# Nanobody variants against a bacterial DUF1871 family protein

The nanobody covers a surface formed by two stretches of its target, a bacterial DUF1871 family protein. One is a largely hydrophobic loop leading into a helix that bears a glutamate. The other is the end of a second helix and the loop after it, where backbone groups are open to hydrogen bonding. All structures and outcomes here are computed rather than measured, and real binding may differ.

Target sequence: MSEHLDRAKALQKAIQKILIDEWDPIGVGDIPEAEDEYDSYVPEIYKMLISRKPKHELFEYLWWLETEHMGLTGDRQRTEIFAERLCNLAE

Starting nanobody: QVQLQESGGGLVQAGGSLRLSCAASGRTVSSLTMGWYRQAPGKEREFVATIFKNGRALYADSVKGRFTISRDNAKNTVYLQMNSLKPEDTAVYYCAAVVKLDLRDRFKPSGYDYWGQGTQVTVSS

Co-folded model of the target and the binder:
Amino acid sequence: MSEHLDRAKALQKAIQKILIDEWDPIGVGDIPEAEDEYDSYVPEIYKMLISRKPKHELFEYLWWLETEHMGLTGDRQRTEIFAERLCNLAE
Amino acid sequence: QVQLQESGGGLVQAGGSLRLSCAASGRTVSSLTMGWYRQAPGKEREFVATIFKNGRALYADSVKGRFTISRDNAKNTVYLQMNSLKPEDTAVYYCAAVVKLDLRDRFKPSGYDYWGQGTQVTVSS
Repeated sequence: MSEHLDRAKALQKAIQKILIDEWDPIGVGDIPEAEDEYDSYVPEIYKMLISRKPKHELFEYLWWLETEHMGLTGDRQRTEIFAERLCNLAE
Repeated sequence: QVQLQESGGGLVQAGGSLRLSCAASGRTVSSLTMGWYRQAPGKEREFVATIFKNGRALYADSVKGRFTISRDNAKNTVYLQMNSLKPEDTAVYYCAAVVKLDLRDRFKPSGYDYWGQGTQVTVSS
């Protein structure tokens, strides 16, 4: 049994759940057809976490996604909370 | 400095279809959040649909399943495909755009900075 593969899948799933269930900057978490909205961001976030990138770099990625990619005005304090929450997954 | 021009409105029988176009200039449509609003006589301008910069679409409950918002980056144009039209859909339809949308305003006209002049859609029974 590949313990490393299982842990990698679990971390990616945890990232996915935080993005859609908690962060959800567009506000589509209650729409079943949109549950995959943020899935394309999981690979880069996963890569940052396994590389132990500082919270500030994860914040900047989430901030860019929210403001430049999605076109929202953004909520800096909220984005800081979620950068920290995601970083804590790699503990 | 963003200019929007709607076209494609007209008279259509109930159950019919129309496609509205909103040609943009000044910025690429891929750099904007864009939407459609409509105003019937004597009523306030109401939200119809939004397409976010990342391509996610949201719809008013009254049009879900019948209307589709889309964009064509090559033509710098946003579309509203309207199917199964009803007399209640009769209104002037306005295209709107904003560089960055505040989610508290995503259904409100005040969330958008740029507006077209509107195109009339009339659905007869």

In the starting binder's CDR2, F52 rests against target I26 and L72, while K53 and N54 hydrogen-bond to the backbone of target E68 and H69, respectively. Binder N54 and R56 both engage target E37. In CDR3, K100 forms a salt bridge with target E68, L101 pairs its backbone with target G71 and T73, and L103 lies against target P25 and I26. Every change below is in the binder.

## 1. R56->Y

Predicted affinity for R56->Y versus the starting design: about equivalent. Arginine lies against target I26, A34 and E37 and forms a salt bridge with the glutamate. Tyrosine loses the charge pairing but keeps those neighbours and adds target V28, so extra packing may offset the loss. The start remains the best design so far.

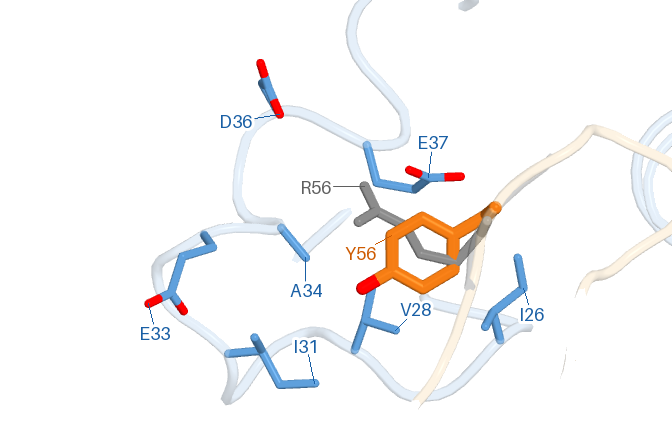
R56->Y near target I26, V28, A34 and E37, with the old side chain gray, the new one orange and target residues blue. Throughout, dashed lines are the polar contacts of just the one model drawn; the discussion ignores those that don't recur across predictions.

## 2. R56->Y/L101->Q/R106->Y

The predicted affinity conferred by R56->Y/L101->Q/R106->Y trails that of the starting design. The mutant cannot be placed reliably on the target. Since R56->Y alone is neutral, suspicion falls on the CDR3 changes, at backbone-paired L101 and at R106, which only grazes target I26 and G27. Their effects cannot be separated.

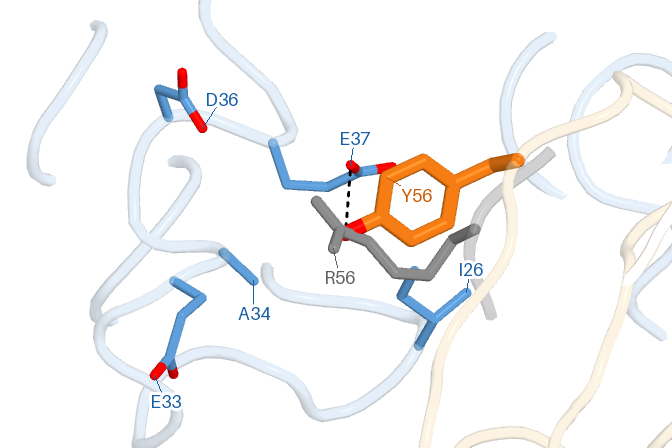
The R56->Y change beside target I26, A34 and E37.

## 3. R56->F

The model suggests that R56->F raises affinity for the target. Phenylalanine trades the salt bridge for ring packing against target I26, V28, A34 and E37, and binder K53 gains a backbone hydrogen bond with target M70. Tyrosine reaches the same residues, so this mostly nonpolar patch may prefer a ring without a hydroxyl. This mutant becomes the best design so far.

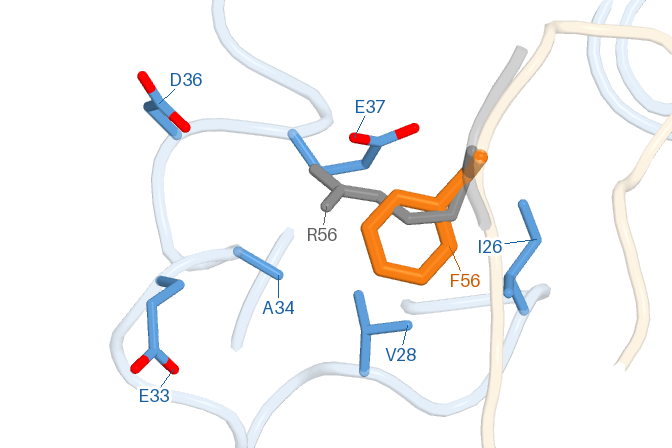
R56->F beside target I26, V28, A34 and E37.

## 4. N54->Q

Against the best design so far, N54->Q is predicted to be about equivalent. The longer amide keeps the backbone bond to target H69 and the packing against H69 and M70. It hydrogen-bonds to target E37, but binder K53 loses its backbone bond to target M70, perhaps an even trade. N54 stays.

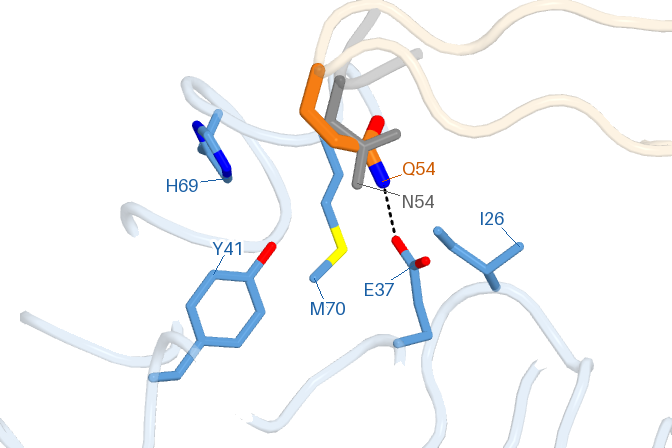
N54->Q with target E37, H69 and M70.

## 5. T33->A

The computed affinity with T33->A falls below that of the best design so far. This CDR1 threonine only brushes target M70 and G71. Alanine makes no lasting contact, and the backbone bond between binder K53 and target M70 disappears, suggesting that position 33 helps support CDR2.

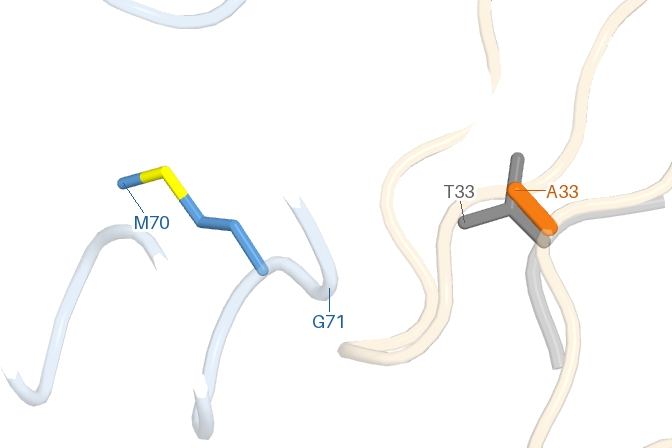
T33->A near target M70 and G71.

## 6. L103->F

The model suggests that L103->F leaves affinity about where it was. The ring keeps leucine's contacts with target P25 and I26 and extends to G27. Covering more of this loop brings no evident benefit, and L103 is retained.

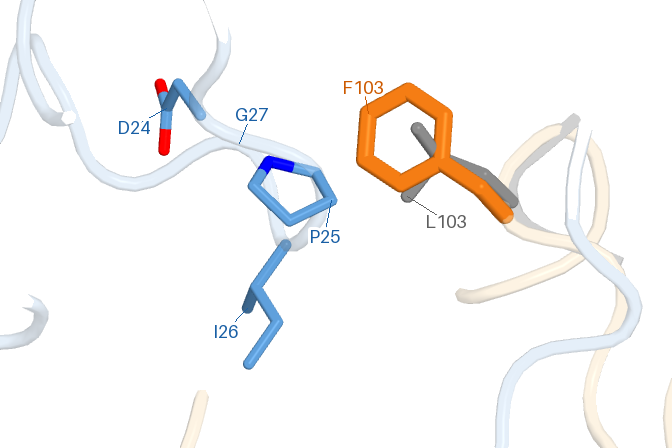
L103->F beside target P25, I26 and G27.

## 7. N54->A

Predicted affinity for N54->A versus the best design so far: worse. Alanine still bonds to the backbone of target H69 and touches H69 and M70, but binder K53 loses its backbone bond to target M70. Glutamine incurs the same loss, so the difference may be that a methyl group offers nothing in return.

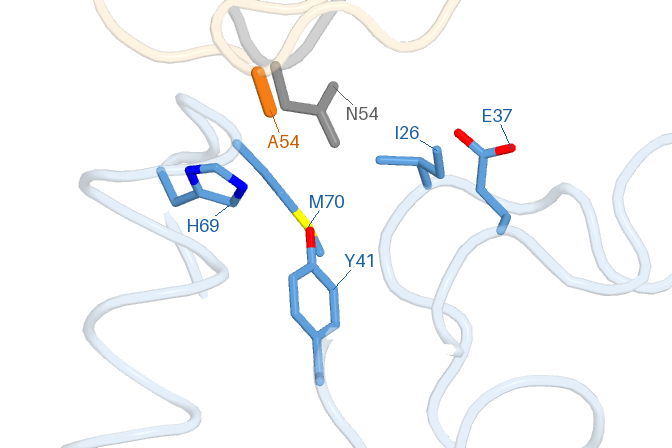
N54->A with target E37, H69 and M70.

## 8. N54->G

The affinity expected from N54->G falls far short of that of the best design so far. Asparagine sits against target H69 and M70, whereas the glycine mutant has no dependable binding mode. Removing the side chain probably costs packing and loosens the CDR2 backbone.

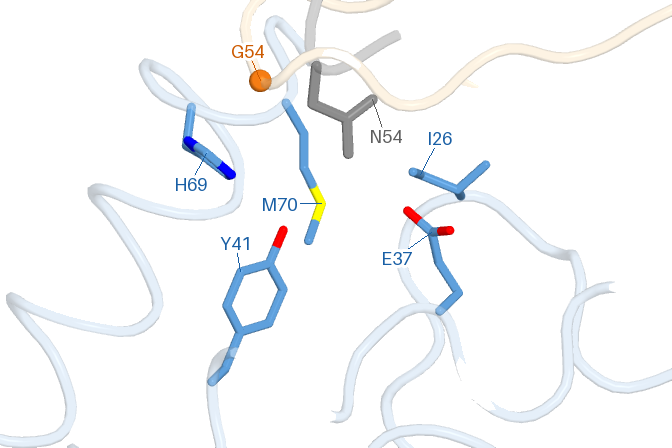
N54->G near target H69 and M70.

## 9. L101->E

The model suggests that L101->E leaves affinity far lower than before. Leucine's backbone bonds to target G71 and T73, but with glutamate the complex becomes uncertain. Although those bonds need no particular side chain, a negative charge may be poorly tolerated beside nonpolar target L72.

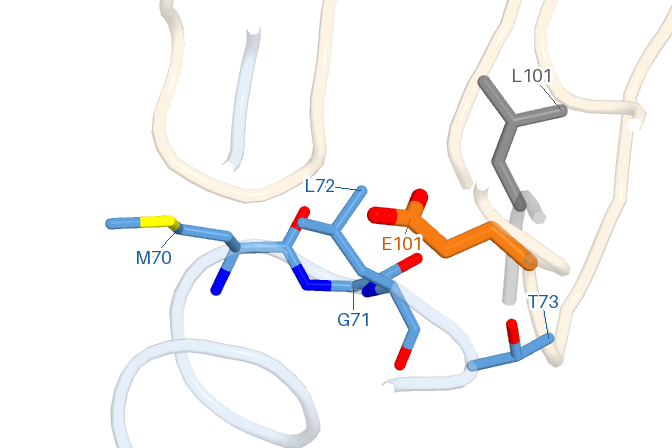
L101->E laid onto the earlier design's pose, beside target G71, L72 and T73.

## 10. F52->I/K53->G/L103->M

Compared with the best design so far, F52->I/K53->G/L103->M is predicted to bind worse. The changes remove the ring on target I26 and L72 and the lysine on target M70 and G71, and alter the contact with target P25 and I26. No reliable arrangement emerges, and no single change can be blamed.

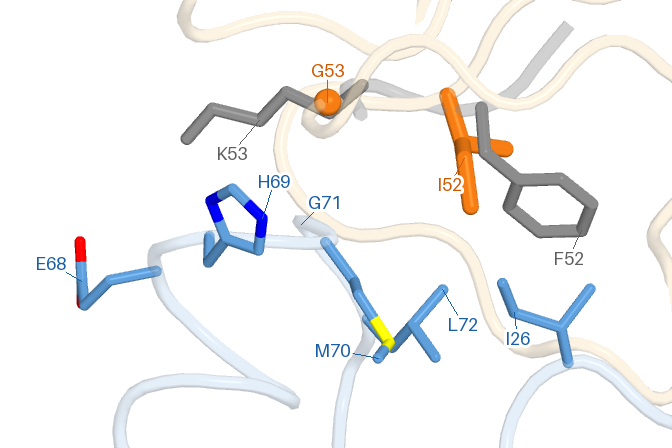
K53->G and F52->I with target I26, E68, M70 and L72.

## 11. F56->E

The modelled affinity conferred by F56->E trails that of the best design so far by a wide margin. The mutant's placement is unresolved. A likely cause is that it gives up ring packing on target I26, V28 and A34 while bringing a negative charge toward target E37.

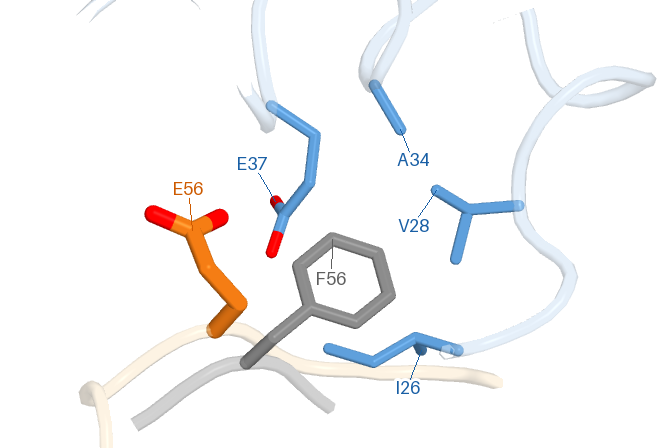
F56->E among target I26, V28, A34 and E37.

## 12. F52->A/K53->R/L103->V

The model suggests that F52->A/K53->R/L103->V lowers affinity sharply. It finds no convincing fit from which to read new contacts. Losing the ring that spans target I26 and L72 is a plausible cause, but the side chains near target E68 and P25 change too, so this remains an inference.

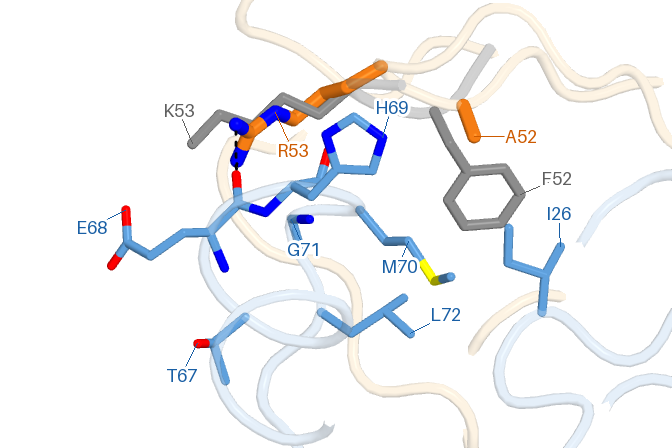
K53->R and F52->A with target I26, E68, G71 and L72.

## 13. T33->V/K53->R/N54->M

Predicted affinity for T33->V/K53->R/N54->M versus the best design so far: better. Valine settles against target G71, which threonine only skims. Arginine keeps lysine's hydrogen bonds and adds a salt bridge with target E68. Methionine preserves the contacts with target H69 and M70 and also reaches target I26. Any of these could contribute, and all three changes are carried forward.

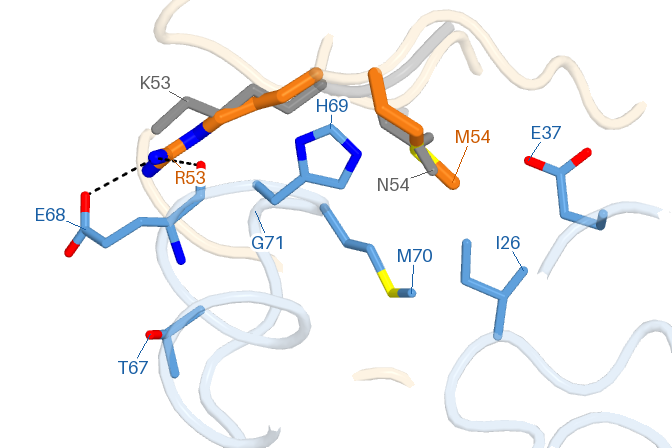
K53->R and N54->M with target I26, E68, H69 and M70.

## 14. F56->W

The predicted affinity with F56->W is below that of the new best design so far. Tryptophan reaches target I31 but loses A34, and binder L103 gains contact with target L72. Despite the added contacts, the larger ring seems to fit this patch less well than phenylalanine.

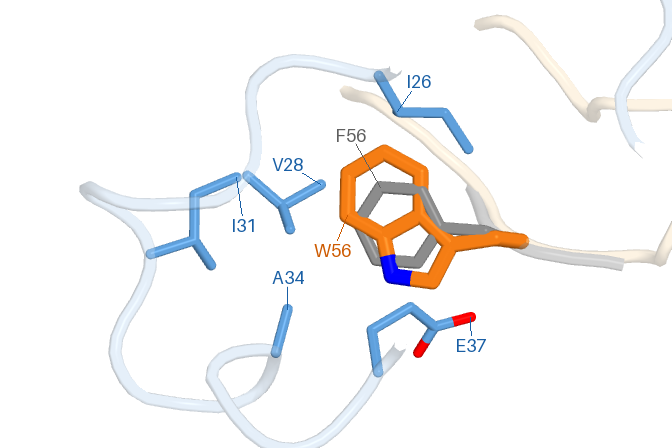
F56->W among target I26, V28, I31, A34 and E37.

## 15. M54->D

The model suggests that M54->D weakens binding. Aspartate keeps the backbone bond to target H69 and the packing on H69 and M70. However, it loses target I26 and puts a carboxylate close to target E37, where repulsion is a likely cost.

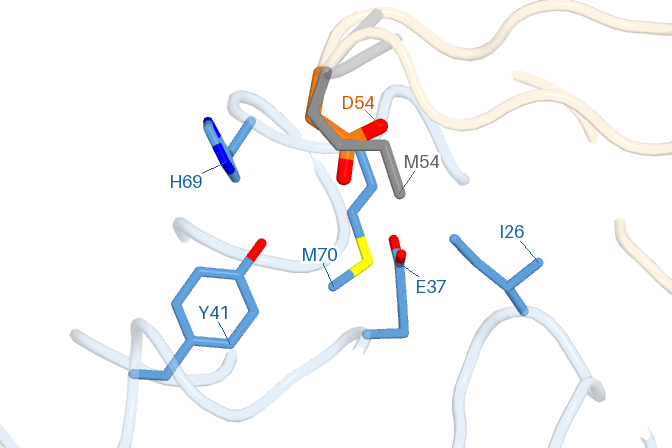
M54->D near target I26, E37, H69 and M70.

## 16. L101->F

Set against the best design so far, L101->F is computed to be worse. The backbone bonds to target G71 and T73 persist, and the ring adds packing against target L72. These contacts do not explain the decline.

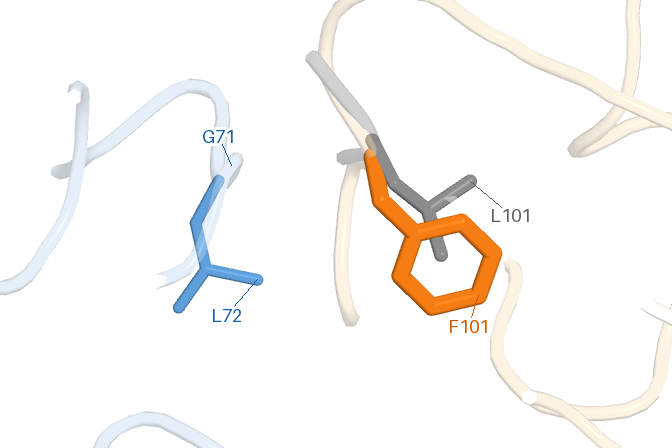
L101->F beside target G71 and L72.

## 17. V33->L

The expected affinity conferred by V33->L trails that of the best design so far. Leucine still touches target G71, but binder R53 loses its packing on target M70, and binder K100 its packing on target T67. The longer side chain may nudge the neighbouring loops out of place.

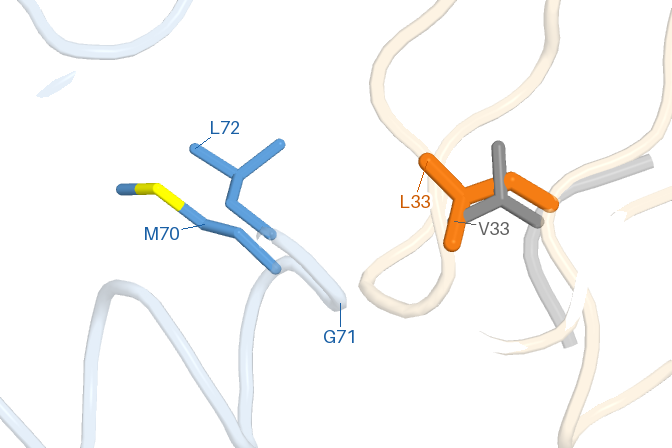
V33->L near target M70, G71 and L72.

## 18. F52->Y/M54->L/L101->M

The model suggests that F52->Y/M54->L/L101->M leaves affinity much lower than before. The changes add a hydroxyl to the ring on target I26 and L72, put a branched side chain by target H69 and M70, and alter the residue paired with target G71 and T73. Each looks conservative, yet together they yield no trustworthy complex, and the cause cannot be isolated.

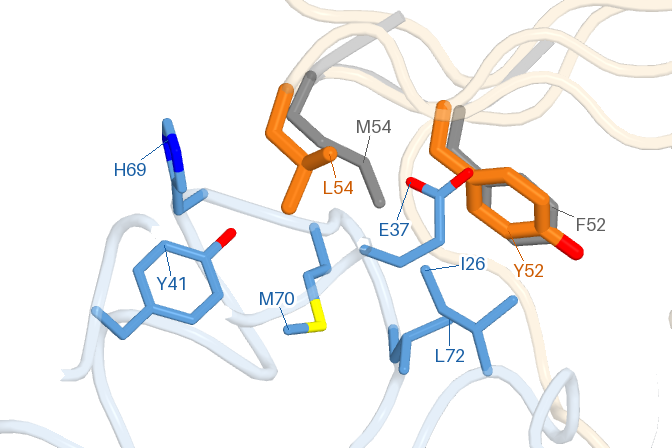
M54->L and F52->Y with target I26, H69, M70 and L72.

## 19. L103->V

Predicted affinity for L103->V versus the best design so far: better. Valine keeps target I26 but gives up P25, and binder M54 loses its own contact with target I26. The contacts do not account for the gain, though a compact, beta-branched residue might suit the shape of CDR3. The change is kept.

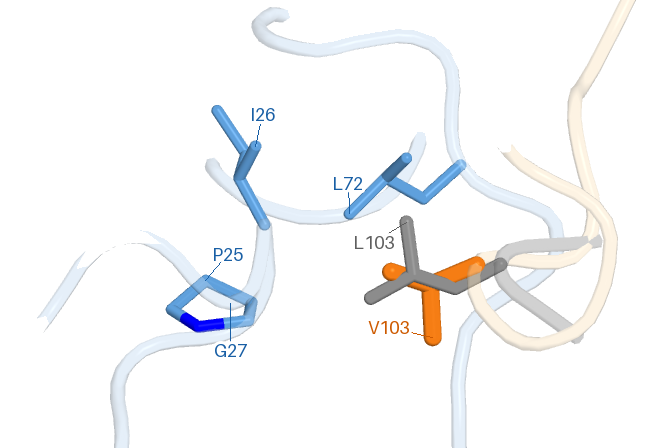
L103->V beside target P25, I26, G27 and L72.

## The best design and what the target favors

The best design overall carries T33->V/K53->R/N54->M/R56->F/L103->V. It is predicted to bind far better than the start, with moderate confidence in the modelled interface.

Final nanobody: QVQLQESGGGLVQAGGSLRLSCAASGRTVSSLVMGWYRQAPGKEREFVATIFRMGFALYADSVKGRFTISRDNAKNTVYLQMNSLKPEDTAVYYCAAVVKLDVRDRFKPSGYDYWGQGTQVTVSS

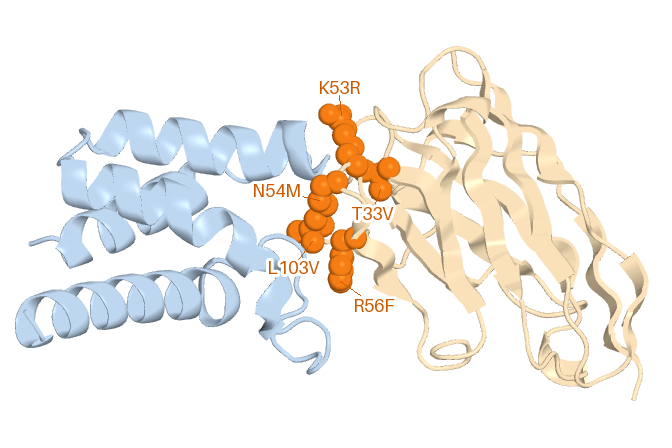
The whole final complex, with the target pale blue, the binder pale orange and side chains that differ from the start as orange spheres.

The predictions favor a binder that pairs with the target backbone from E68 to T73 while covering the hydrophobic patch around target I26. Binder R53, M54 and L101 supply the backbone pairing, and binder R53 and K100 form salt bridges with target E68. Binder F52 spans target I26 and L72, and binder R106 hydrogen-bonds to the backbone of target I26.

On the binder, the clearest preferences are phenylalanine at 56, ahead of arginine, tyrosine and tryptophan, and valine at 103, where extra bulk brings no gain. Leucine at 101 fares better than glutamate or phenylalanine. Position 33 appears to suit a small, beta-branched residue, and position 54 an uncharged side chain larger than alanine. V33, R53 and M54 are supported as an improvement only as a set. Every mutant that replaces F52 fares worse, though always alongside other changes.

The predictions argue against acidic residues at binder positions 54, 56 and 101, against trimming 33 or 54 to a minimal side chain, and against oversized residues at 33, 56 and 101, even where they add a contact.